Researcher: The target is a bacterial HotDog ACOT-type domain-containing protein, with this sequence: MKRKNESKKGPDTEVRGKPVSASRSEMTEIVLPAQTNPLGKLLGGQVMHFVDMAAALAAHRHSNSYVVTASVDYIDFRNPVNLGEIVTLKSQVNRVFHTSMEVGVEVYSENMLTGEHKHTTTAYVTFVAIDEHTKKPKLVPPLILKTAEERRRFREAAERRKTRLALRYGK

The starting design is a 71-residue minibinder: MDLEELARRSQRVLRRFMNKHFSDGSVKFEDVSLSIFDDGDSVEIYVEFNNVRVPSELLRELQEELDRLLQ

Where does it sit?

Modeller: Its first helix lies against target loop residues E14 to G17 and P142. Its first strand pairs with the backbone of target L143 and L145, with side chains reaching target R95, F97, R151 and F154. None of these binders has been made or assayed, so all structures and binding effects are predictions.

Researcher: What comes of two binder edits, R to I at position 15 and S to E at position 56?

Modeller: Binder R15, in the first helix, forms a salt bridge with target E14, while S56, in the second, has no persistent contact. Predicted binding is improved, and this mutant becomes the baseline. I15 rests against target H98 and L139, and binder Q11 gains a hydrogen bond to the target V15 backbone. Nonpolar packing is a plausible cause, though the edits are not separated.

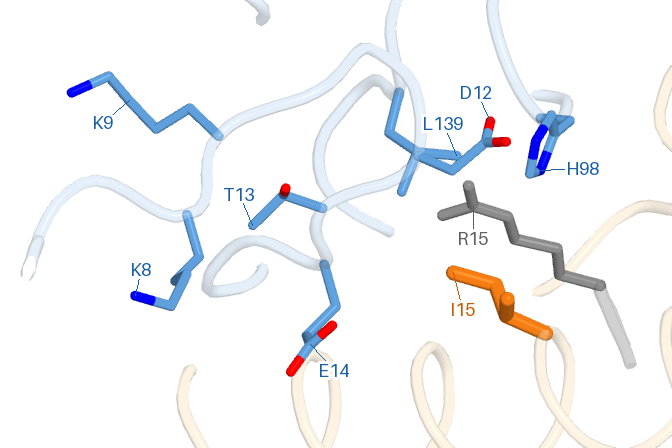
R to I at position 15 near target E14, H98 and L139, with the old side chain gray, the new one orange and target residues blue. Each close-up shows one of several predicted models, with close polar atoms joined by dashes; a bond that most other predictions lack is treated as absent in the text.

Researcher: And Y to D at position 46?

Modeller: Y46, on the binder's second strand, leans on target F154. The mutant is a better predicted binder, so D46 stays. It makes no lasting target contact, and binder S33 loses a hydrogen bond to the target V96 backbone, so the contacts do not explain the gain.

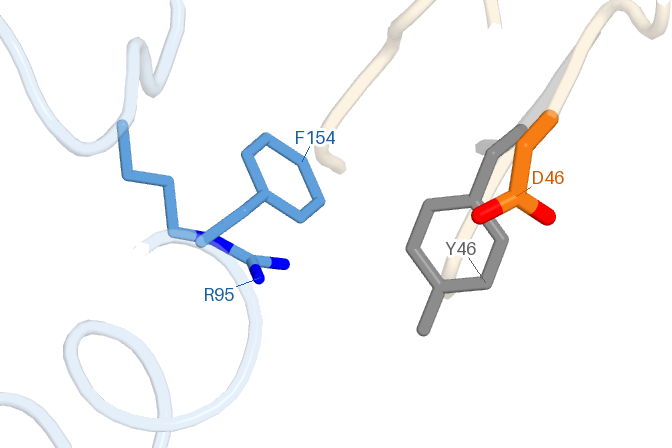
Y to D at position 46, with target R95 and F154.

Researcher: What about Q to L at position 11?

Modeller: From the first helix, Q11 touches target E14 and P142 and hydrogen bonds to the backbone of V15 and V140. The edit is expected to hurt badly and is dropped. No reliable pose emerges. Leucine's side chain cannot form those hydrogen bonds, which probably help locate the helix.

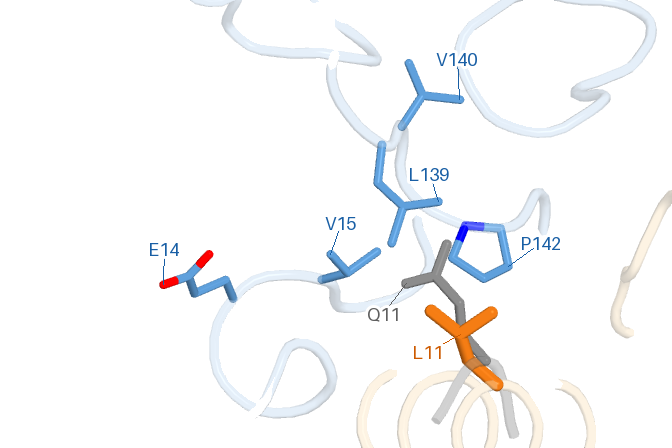
Q to L at position 11, among target E14, V15, V140 and P142.

Researcher: Suppose Q to L at position 11 comes with I to R at position 15.

Modeller: Binder Q11 bridges target V15 and V140, and I15 meets target H98 and L139. Predicted binding is greatly reduced, and the baseline stands. The binder shifts, placing L11 against target L139 and P142 and R15 against target T13, while binder R12 stops packing against target E14. The new packing apparently cannot replace what is lost.

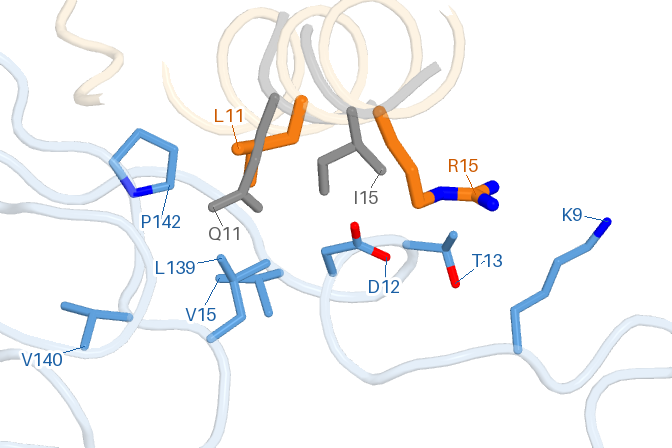
Q to L at position 11 and I to R at position 15, near target T13, L139 and P142.

Researcher: And those two edits plus E to D at position 4?

Modeller: Besides the Q11 and I15 contacts, this involves binder E4, early in the first helix, which forms a salt bridge with target R16 and a backbone hydrogen bond with G17. This is a far poorer predicted binder and is set aside. It has no dependable placement. Losing Q11 could suffice, so the effect of D4 is unclear.

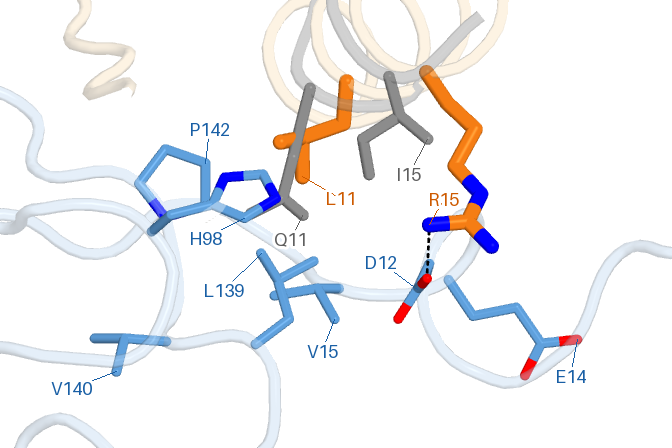
Q to L at position 11 and I to R at position 15, with target E14, H98 and V140.

Researcher: How about E to L at position 4, S to A at position 35 and F to Y at position 37?

Modeller: E4 holds target R16 and G17. On the binder's first strand, S35 touches target F154, and F37 touches target L145 and R151. The combination is predicted to diminish binding sharply and is not kept. The pose moves, A35 adds target L145, and Y37 retains its neighbours. L4 keeps the backbone bond and reaches target I144 but loses the salt bridge. That loss may matter, although no edit is isolated.

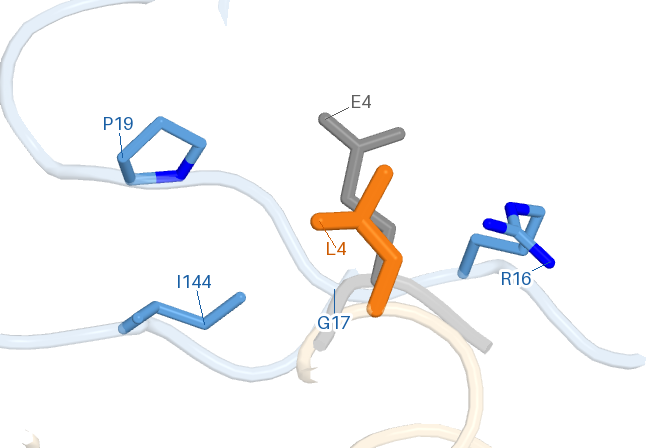
E to L at position 4, beside target R16, G17 and I144.

Researcher: What happens with A to F at position 7 and L to I at position 34?

Modeller: Binder A7 on the helix and L34 on the strand both nestle against target P142. Predicted binding is strongly reduced, so both originals stay. There is no trustworthy pose to inspect. Phenylalanine may be too bulky here, but the branching of isoleucine could contribute.

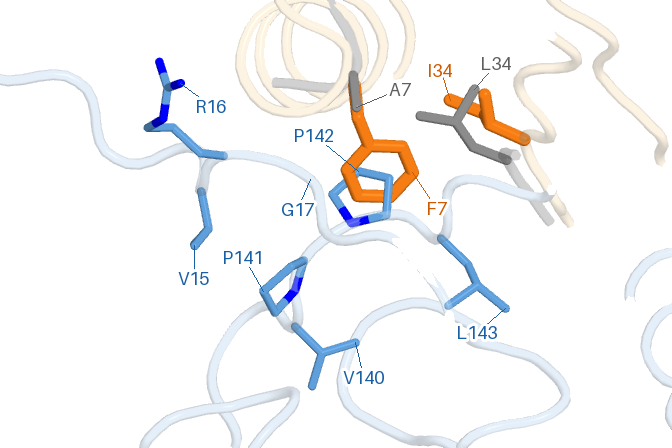
A to F at position 7 and L to I at position 34, overlaid on the baseline pose near target P142.

Researcher: And E to D at position 30 with S to A at position 35?

Modeller: E30, in a binder loop, hydrogen bonds to target T99 and S100, and S35 meets target F154. The pair is expected to help, and both enter the baseline. D30 bonds to target T99 and makes a backbone hydrogen bond with R161, while A35 stays on target F154. A shorter acid may fit the loop better, and alanine may suit an aromatic neighbour; either could be responsible.

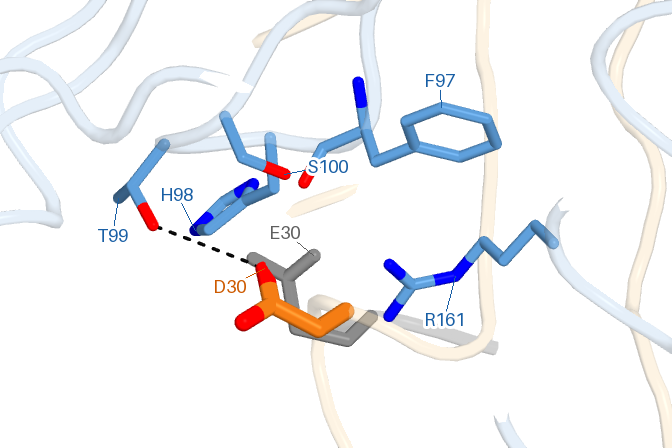
E to D at position 30, with target T99, S100 and R161.

Researcher: What does F to P at position 29 do?

Modeller: This binder loop residue lies against target H98. Predicted binding is unchanged, and the baseline keeps F29. Proline also reaches H98, and binder D30 gains contacts with target F97 and S100, while I15 loses target H98. An aromatic ring seems unnecessary here.

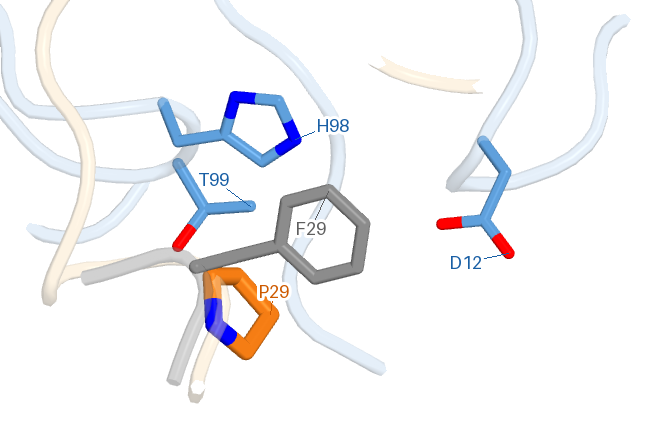
F to P at position 29, beside target H98 and T99.

Researcher: And D to E at position 39 with E to D at position 64?

Modeller: Binder loop residue D39 only grazes target K146, and E64, in the second helix, has no stable contact. Predicted binding stays about level, so neither is adopted. The longer E39 forms a salt bridge with target R151, perhaps too exposed to water to add much.

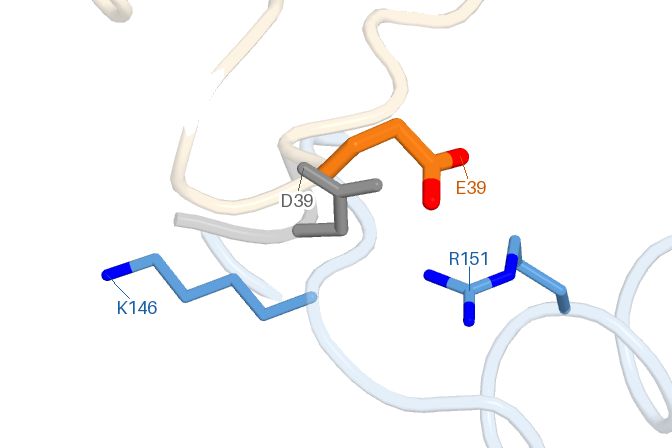
D to E at position 39, near target K146 and R151.

Researcher: What about E to D at position 4 with I to R at position 15?

Modeller: E4 pairs with target R16, and I15 now rests on target H98. The mutant is a much poorer predicted binder and is discarded. D4 keeps the backbone bond to target G17 but lacks the salt bridge, while R15 pairs with target E14. Shorter reach at 4, lost packing at 15, or both may be costly even with binder Q11 intact.

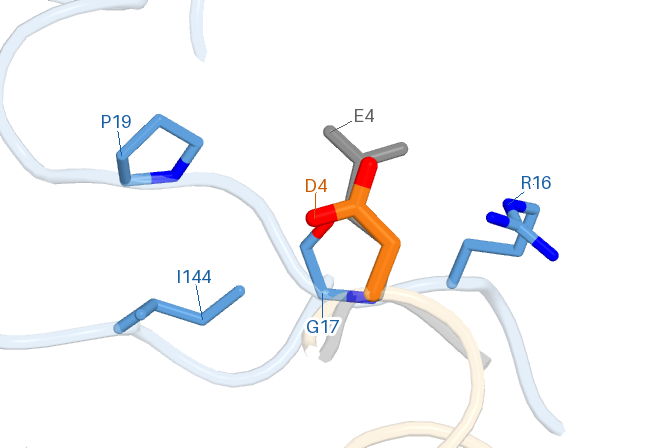
E to D at position 4, with target R16 and G17.

Researcher: Consider A to R at position 7, D to S at position 30 and D to N at position 38.

Modeller: A7 touches target P142, D30 bonds to target T99 and R161, and D38, on the first strand, pairs with the target L145 backbone. These edits are expected to hurt severely, and none is retained. No convincing pose results. Crowding at position 7 would fit the earlier phenylalanine mutant, but neither case isolates it.

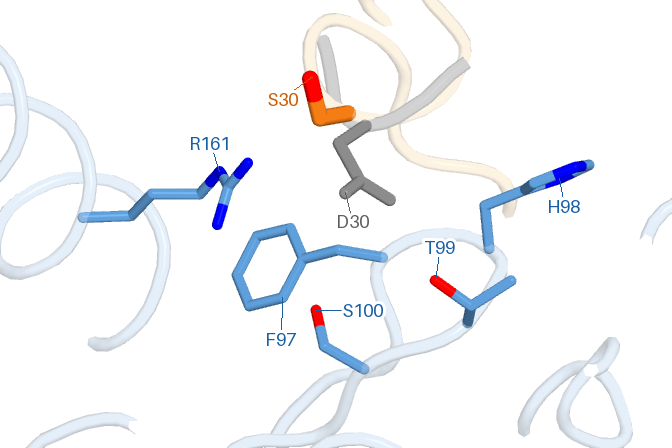
D to S at position 30, overlaid on the baseline pose near target T99, S100 and R161.

Researcher: And V to A at position 32 with S to W at position 33?

Modeller: On the first strand, V32 brushes target F97 and H98, while S33 hydrogen bonds to target R95 and touches F97. Predicted binding is reduced by a wide margin, leaving the baseline in place. W33 spreads across target R95, F97, F154 and A158, but the hydrogen bond goes, and binder L34 and F37 lose target P142 and F154 respectively. The large ring may displace the strand, though A32 could share the blame.

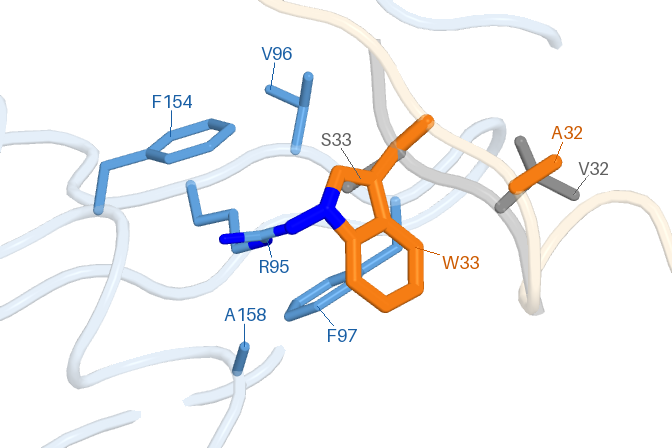
S to W at position 33 and V to A at position 32, with target R95, F97 and F154.

Researcher: What of F to P at position 29, D to E at position 39 and N to V at position 50?

Modeller: F29 contacts target H98, D39 skims target K146, and N50, also in a loop, lightly meets target R95 and F97. The trio is predicted to boost binding and becomes the baseline. P29 keeps target H98, E39 pairs with target R151, and V50 lies against target R161 and K162, plausibly along their nonpolar stems. The first two edits brought no gain earlier, which points to V50, though it may need their company.

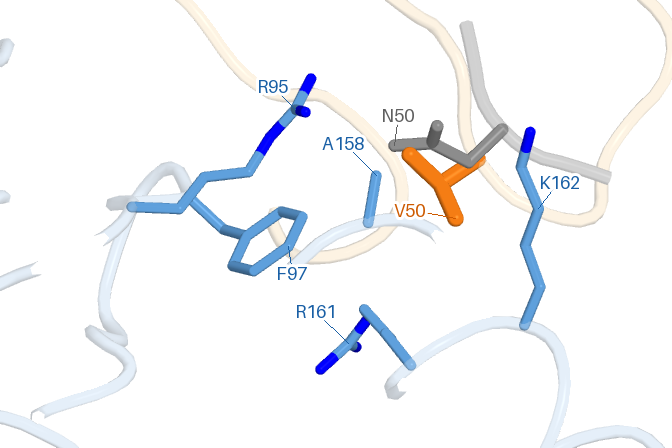
N to V at position 50, near target F97, R161 and K162.

Researcher: And D to N at position 30?

Modeller: Binder D30 now touches target F97 and hydrogen bonds with H98, T99, S100 and R161. Predicted binding is essentially unchanged, so D30 remains. N30 keeps a similar network, suggesting that hydrogen bonding matters more than charge here.

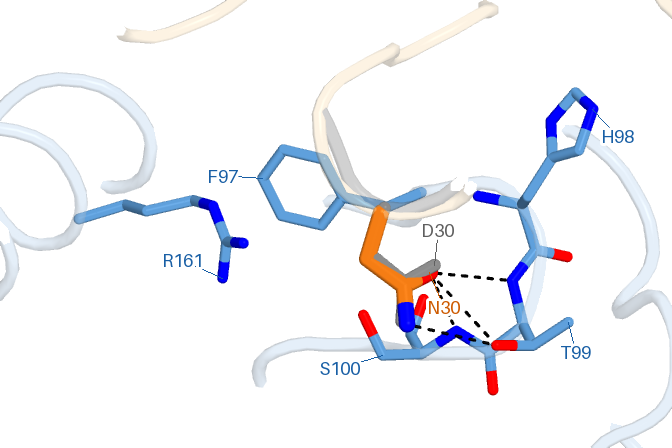
D to N at position 30, with target H98, T99, S100 and R161.

Researcher: Which design comes out best?

Modeller: The one carrying I15, P29, D30, A35, E39, D46, V50 and E56. It is a far better predicted binder than the start, with a confidently modelled interface: MDLEELARRSQRVLIRFMNKHFSDGSVKPDDVSLAIFDEGDSVEIDVEFVNVRVPEELLRELQEELDRLLQ

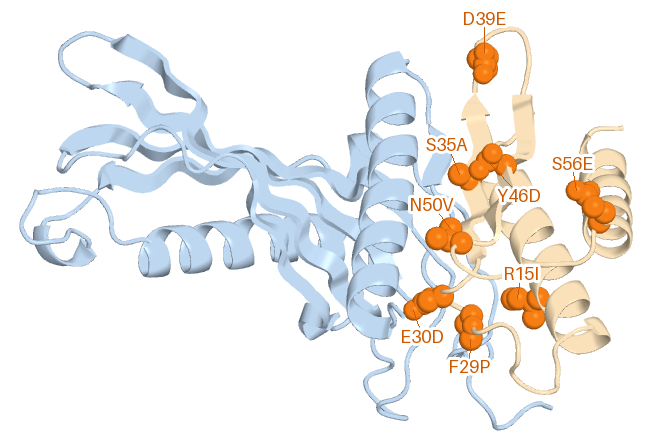
The final complex, with the target pale blue, the binder pale orange and side chains that differ from the start as orange spheres.

Researcher: What does this target want from a binder?

Modeller: On the binder's first helix, the predictions favor glutamine at 11 to bond with the target backbone. Less directly, they favor glutamate at 4 to reach target R16, a small residue at 7 and a nonpolar one at 15. Binder I36 and D38 supply backbone pairing with target L143 and L145. In the binder's loops, a short hydrogen-bonding side chain suits 30, and valine appears to suit 50, while strand position 46 does better with aspartate than tyrosine. The predictions argue against leucine at 11 and, from combined edits only, against bulk at 7 or 33 and giving up the salt bridge at 4.